Engineer: The target is an HTH arsR-type domain-containing protein: MNEIEKQAEILKILGDKTRLTIFSLLKVRELCVCELTDLLDVSQPAISQHLRKLKLLNLVKERKVGQWVHYSIRKPNEDELLLKSIIDHLPDMTSMIMILDQGKSCNFSEAKK

The starting nanobody is: QVQLVESGGGLVRPGGSLRLSCAASGSISRLNVMGWYRQAPGKQRELVARIFRKGSTYYADSVKGRFTISRDNAKNAVYLQMNSLKPEDTAVYYCNAINIFSGGGEYWGQGTQVTVSS

Here is the predicted structure of the unmutated complex.
């Protein structure tokens, strides 16, 4: 994929309001699908589809622990200036993540995939 | 652009019950998270209970088993059923709501007084 095709695909995939919101939340810390489902009020299949699109472009990483999948932003390489700039300009979602931490909306023993 | 209006506060004797209500007006957006905080005189505001739009709940340890939070998504309303009230529950109770798609917009009510006393 040449540089123009690569940048166009990043902009296309991040140009979705819900997907960009997910990406902005993942900038703060690793999240699982259940946390995203609760916080965004979007169906679990829809969240999973958004995350799959991000993963296919290598914008996020998966971490599997048993049956649970956690997602985080992949740190951009030094030469990925567009992606780095997008990440730097995302809204600060730290207060929203603090709500999840206080509320314990999801944990491995109670949440069922 | 969103106004939260609390109701249902008042004076009640220990062991009594109250039901707080909070309705959002002016909102056409989803309120992803709604909840109740309280602040007693001379104390910091503390989280009492929280409910997500999908129904997941959280309770502070001090109210667990006595208070029940619920919401009506069609009305953008949140409720707090407070049973077995104690004098230490005396506080101003604040409704709180969050629209995550507006960049994390957070809204607060003006508060309703709950007084538990003999």

Analyst: All structures and binding outcomes here are computed predictions, not measurements.

Engineer: Numbering each chain sequentially, what does Lys54Arg in the binder's CDR2 do?

Analyst: The variant ranks higher and becomes the running best. Lysine rests against the target's Asp41 alone, while arginine also reaches Thr37, Val42 and Ser43. Its longer side chain and broad, positive tip probably suit this acidic loop, even though binder Asn32 and Arg50 each give up a hydrogen bond.

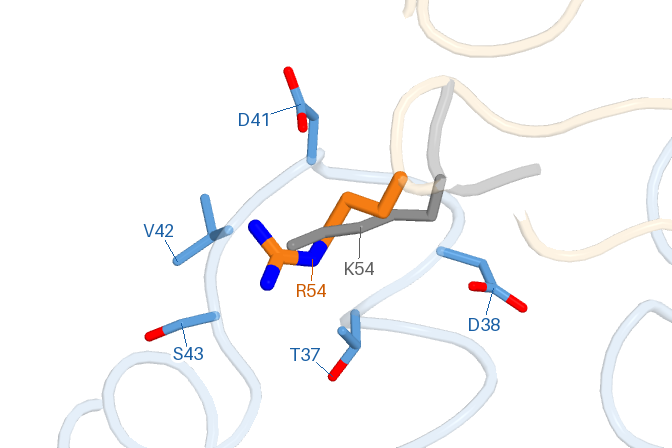
Lys54Arg, with the old side chain gray, the new one orange, and target Thr37, Asp38, Asp41, Val42 and Ser43 blue. These views use one predicted model apiece and draw its polar contacts as dashes; the text goes by what most predictions agree on, which may be fewer bonds.

Engineer: What about Arg54Gln at the same position?

Analyst: Predicted affinity decreases, so arginine stays. No reliable bound arrangement emerges to compare with arginine's contacts along target Thr37 and Asp41 to Ser43. Losing a positive charge beside Asp41 is a plausible cause, but only an inference.

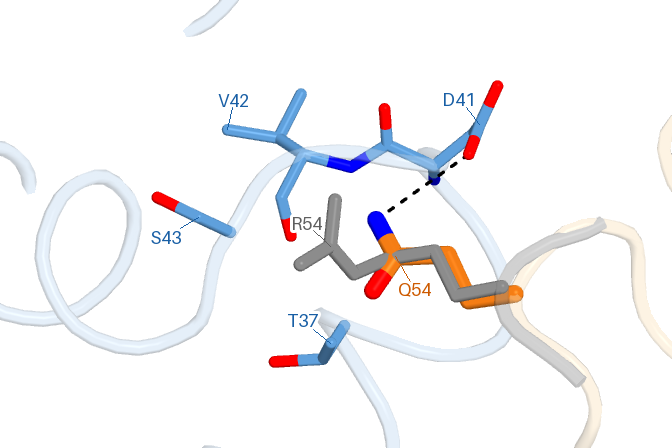
Arg54Gln with target Thr37, Asp41, Val42 and Ser43.

Engineer: How do Arg53Tyr in CDR2 and Ile98Asn in CDR3 fare together?

Analyst: They rank about level with the running best, and neither is kept. Tyrosine still lies against target Asp41 but cannot form arginine's salt bridge, while asparagine meets target Met96 and Ile99 as isoleucine does. Other contacts come and go, so the tie could conceal opposing effects.

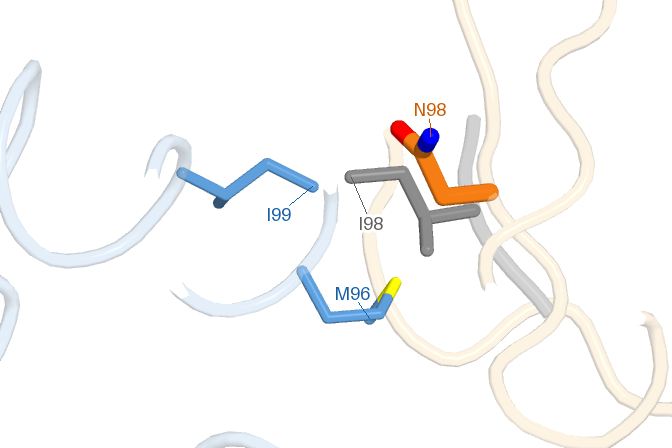
Ile98Asn with target Met96 and Ile99.

Engineer: What happens with Phe52Leu in CDR2?

Analyst: This variant is predicted to bind more tightly, and leucine is carried forward. Phenylalanine contacts target Asp38, Leu100 and Ser105, whereas leucine retains only Asp38. However, binder Asn32 regains its hydrogen bond to the target's Leu40 backbone, and binder Arg50 its bond to Gln102. The smaller side chain may let its neighbours settle into better positions.

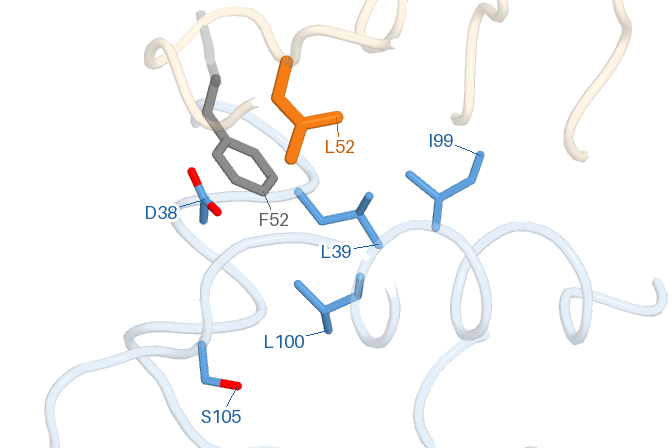
Phe52Leu with target Asp38, Leu39, Ile99, Leu100 and Ser105.

Engineer: And Arg54Lys combined with Ile98Phe and Phe101Trp in CDR3?

Analyst: That combination ranks lower and is dropped. The larger rings touch more of the target, with Phe98 adding Ser95 and Ile99, and Trp101 adding Lys17 and Val42. But lysine only grazes target Thr37 and Asp41, where arginine makes a backbone hydrogen bond and a salt bridge, respectively. Binder Asn32, Arg50 and Ser56 also lose hydrogen bonds. The added bulk apparently fails to repay these polar losses, though no single mutation can be blamed.

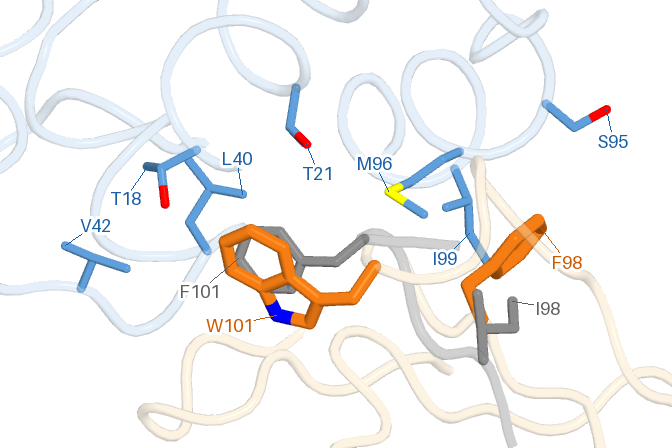
Phe101Trp and Ile98Phe with target Thr18, Thr21, Leu40, Val42, Ser95, Met96 and Ile99.

Engineer: What does Ser56Thr do in CDR2?

Analyst: Predicted affinity is essentially unchanged, so serine remains. Both side chains carry a hydroxyl and both hydrogen-bond to target Asp38. The extra methyl group seems to add little here.

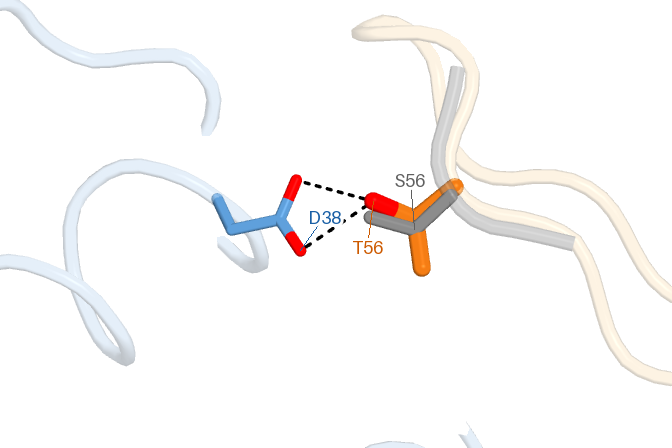
Ser56Thr with target Asp38.

Engineer: How about Ile100Val in CDR3?

Analyst: It is expected to help, and it joins the running best. Isoleucine sits in a hydrophobic patch formed by target Leu25, Leu39, Leu40, Met93 and Met96. Valine, one carbon smaller, keeps Leu39, Leu40 and Met96. It may fit more comfortably, but the contacts alone do not explain the gain.

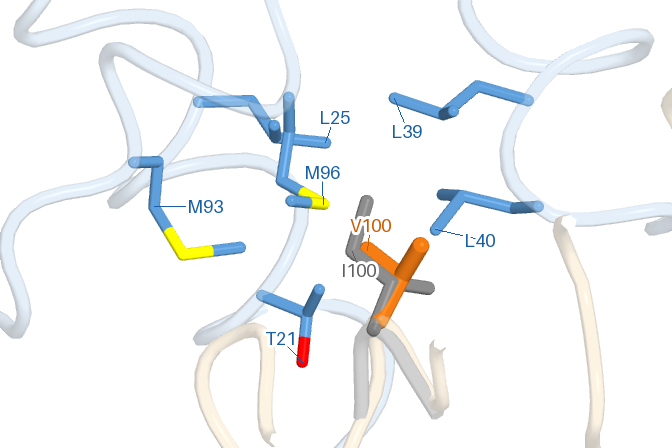
Ile100Val with target Thr21, Leu25, Leu39, Leu40, Met93 and Met96.

Engineer: What if Ser56Thr comes with Gly105Leu in CDR3?

Analyst: Predicted affinity increases, and both mutations are kept. Threonine preserves the hydrogen bond to target Asp38 and leans on the target's Gly103 instead of its Ser105. Binder position 105 has no stable contact as either glycine or leucine. The earlier tie for Ser56Thr hints at an indirect role for leucine, but the background now includes Val100, so the credit is unresolved.

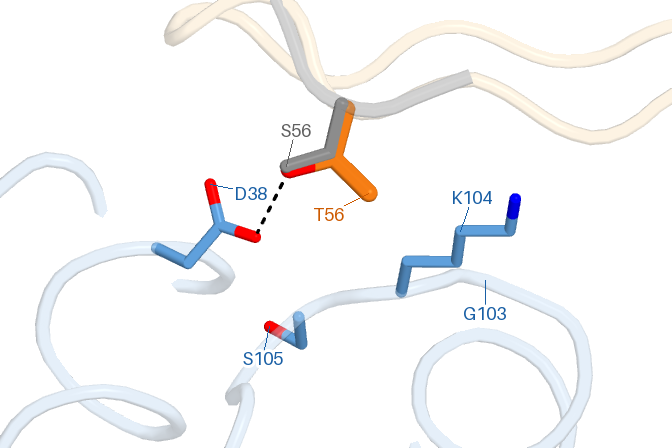
Ser56Thr with target Asp38, Gly103, Lys104 and Ser105.

Engineer: What comes of Leu52Val with Arg54Pro, both in CDR2?

Analyst: The variant ranks far lower and is set aside. Valine only brushes target Asp38, where leucine sits firmly, and proline loses arginine's hold on target Thr37 and Asp41. Binder Asn32, Arg53 and Thr56 lose contacts too. Proline removes a charge and restricts the backbone, which could unsettle the whole loop, although valine may share the blame.

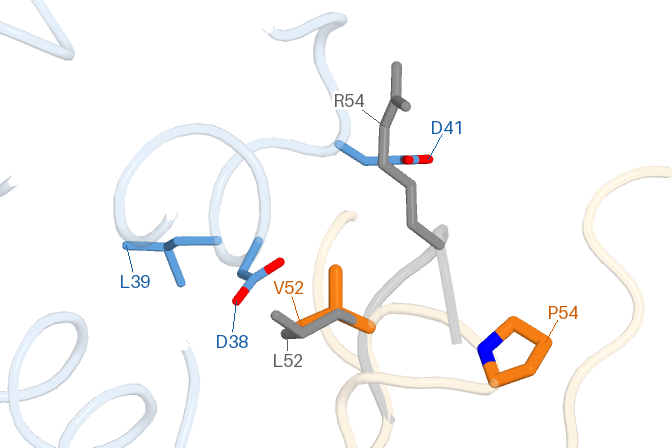
Arg54Pro and Leu52Val, with the old binder laid onto the new pose, beside target Asp38, Leu39 and Asp41.

Engineer: And Thr56Lys in that loop?

Analyst: It is predicted to bind more weakly, so threonine stays. Lysine replaces the hydrogen bond to target Asp38 with a salt bridge and bonds to the target's Lys104 backbone. Meanwhile, binder Arg54 loses its bond to the Thr37 backbone, and binder Val100 parts from Met96. Accommodating the long side chain may displace more useful interactions.

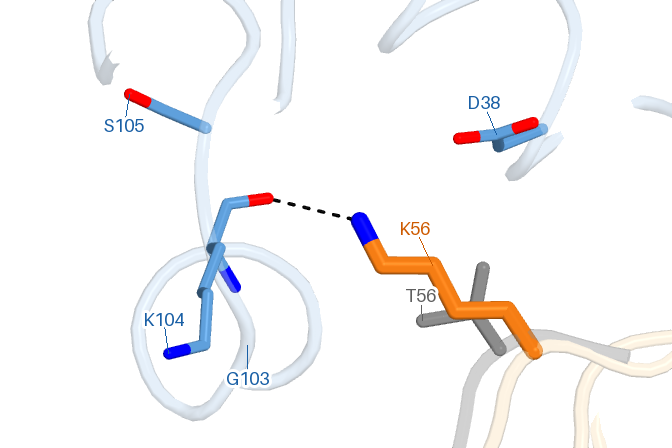
Thr56Lys with target Asp38, Gly103, Lys104 and Ser105.

Engineer: How does Phe101Pro in CDR3 fare?

Analyst: Predicted affinity decreases sharply, and phenylalanine is retained. Its ring lies against target Thr18, Thr21 and Leu40, while proline merely skims Lys17 and Thr21. Binder Arg30, Asn32 and Arg54 also lose contacts around target Leu40 and Asp41. Both the missing aromatic ring and the constrained backbone could contribute.

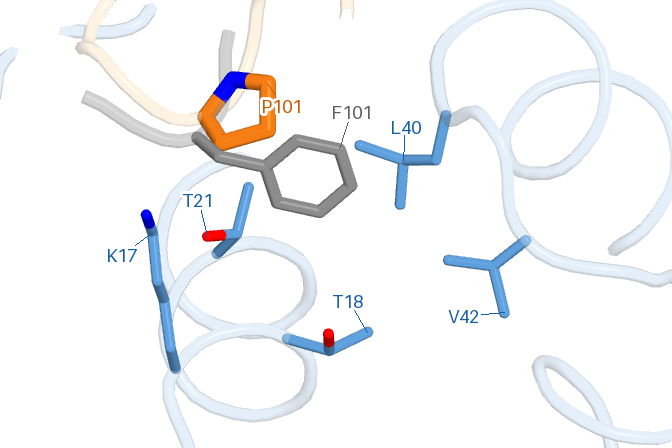
Phe101Pro with target Lys17, Thr18, Thr21, Leu40 and Val42.

Engineer: What about Ile98Val plus Val100Asn, also in CDR3?

Analyst: The pair is expected to hurt badly, and neither is adopted. In the running best, both positions touch target Met96, and Val100 also meets Leu39 and Leu40. The variant cannot be placed on the target with confidence. A polar amide is probably a poor match for that hydrophobic patch, but its effect cannot be separated from shortening Ile98.

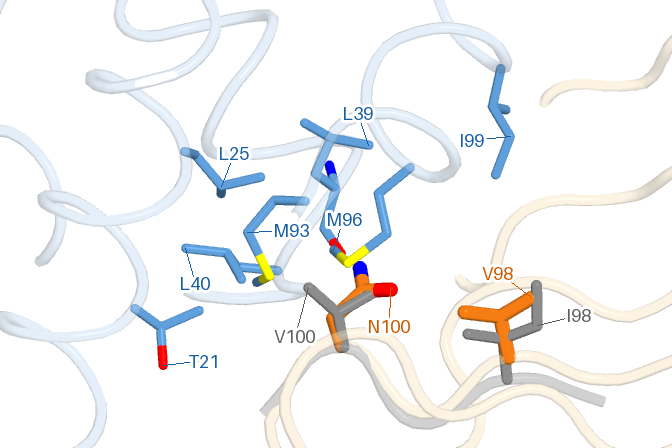
Val100Asn and Ile98Val with target residues including Leu39, Leu40, Met96 and Ile99.

Engineer: What does Gly103Ile do in the binder's CDR3?

Analyst: It ranks lower, so glycine remains. Glycine makes only glancing contact with target Pro91 and Met93, whereas isoleucine settles against Met93. That contact does not explain the decline. Perhaps the loop needs a backbone shape that glycine adopts more easily than a branched residue.

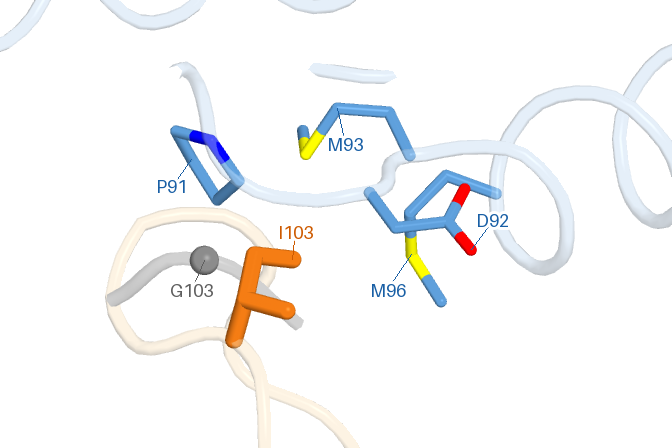
Gly103Ile with target Pro91, Asp92, Met93 and Met96.

Engineer: And Arg30Ser in CDR1?

Analyst: The ranking hardly moves, and the running best keeps arginine. Its hydrogen bond to the target's Asp41 backbone disappears, and serine makes no lasting contact in its place. That bond therefore seems dispensable.

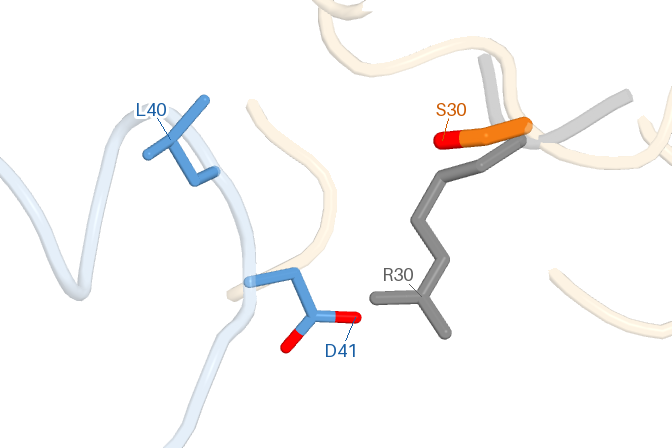
Arg30Ser with target Leu40 and Asp41.

Engineer: What is the outcome of Tyr58Asn in CDR2?

Analyst: Tighter binding is predicted, making this the running best. Both residues lie against target Gln102, so the contacts offer no clear reason. A compact polar side chain may simply be easier to accommodate there than an aromatic ring.

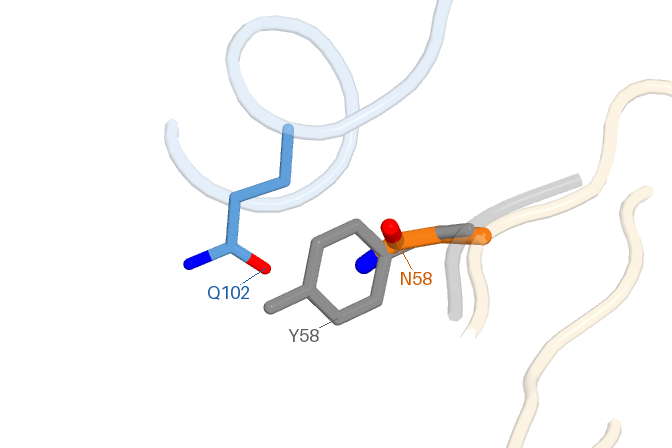
Tyr58Asn with target Gln102.

Engineer: What happens with Gly104Ile in CDR3?

Analyst: The variant ranks far lower, and glycine stays. Neither residue engages the target much: glycine grazes Met93 and Met96, and isoleucine Pro91 and Asp92. Farther away, binder Leu52 gains contact with target Leu39, but binder Arg50 loses its hydrogen bond to target Gln102, and binder Arg54 lets go of target Thr37. A branched side chain here may reshape CDR3 and shift how the whole nanobody sits.

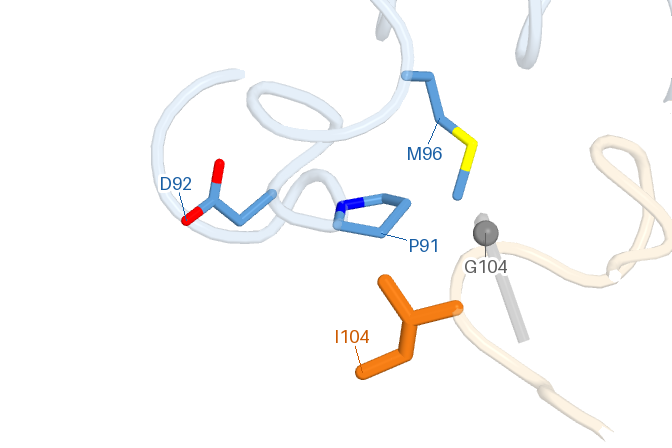
Gly104Ile with target Pro91, Asp92 and Met96.

Engineer: How do Arg30Phe in CDR1, Asn58Thr in CDR2 and Ser102Ala in CDR3 do together?

Analyst: The variant ranks higher, and all three are carried forward. Phenylalanine gives up arginine's hydrogen bonds to the target backbone at Leu40 and Asp41, and alanine loses serine's faint touch on target Lys17. Neither finds a steady partner, while threonine keeps the contact with target Gln102. The contacts do not account for the gain, and no mutation can be credited alone.

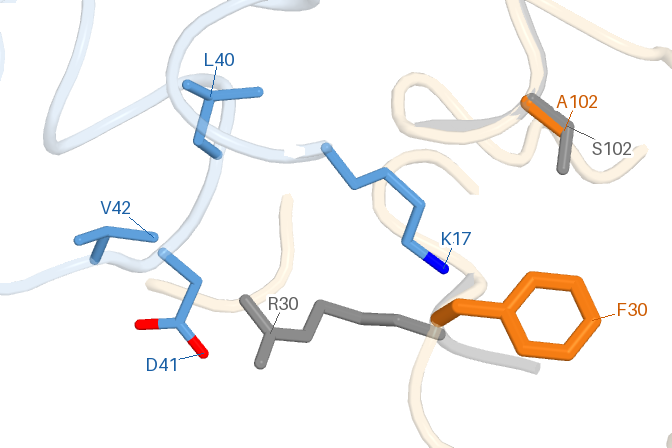
Arg30Phe and Ser102Ala with target Lys17, Leu40, Asp41 and Val42.

Engineer: Which design is best overall?

Analyst: That variant, which ranks far higher than the starting nanobody and has a confidently predicted interface. It carries Arg30Phe, Phe52Leu, Lys54Arg, Ser56Thr, Tyr58Thr, Ile100Val, Ser102Ala and Gly105Leu.

Its sequence is: QVQLVESGGGLVRPGGSLRLSCAASGSISFLNVMGWYRQAPGKQRELVARILRRGTTTYADSVKGRFTISRDNAKNAVYLQMNSLKPEDTAVYYCNAINVFAGGLEYWGQGTQVTVSS

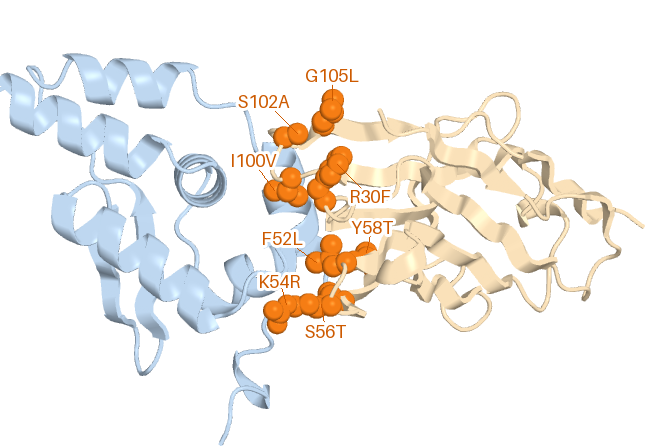
The whole final complex, with the target pale blue, the binder pale orange, and the side chains that differ from the start as orange spheres.

Engineer: What does this target want from a binder?

Analyst: The predictions favor a polar grip on the target's acidic Asp38 and Asp41. At binder position 54, arginine does better than lysine or glutamine, reaching target Thr37 and joining binder Arg53 in forming salt bridges with Asp41. Against Asp38, they favor leucine at binder position 52 and a small hydroxyl side chain at 56. Binder Asn32 hydrogen-bonds to the target backbone at Leu39 and Leu40, and binder Arg50 to target Gln102, beside which a compact polar residue at 58 is preferred.

In CDR3, the predictions favor hydrophobic side chains of fitting size: valine at 100 against target Leu39, Leu40 and Met96, with binder Ile98 alongside, and phenylalanine at 101 against target Thr18, Thr21 and Leu40. They disfavor proline at 101, lysine at 56, and isoleucine in place of the binder's glycines at 103 and especially 104. Proline at 54 and asparagine at 100 also look risky, though each appears only with another mutation. Extra bulk and extra contacts do not by themselves raise predicted affinity.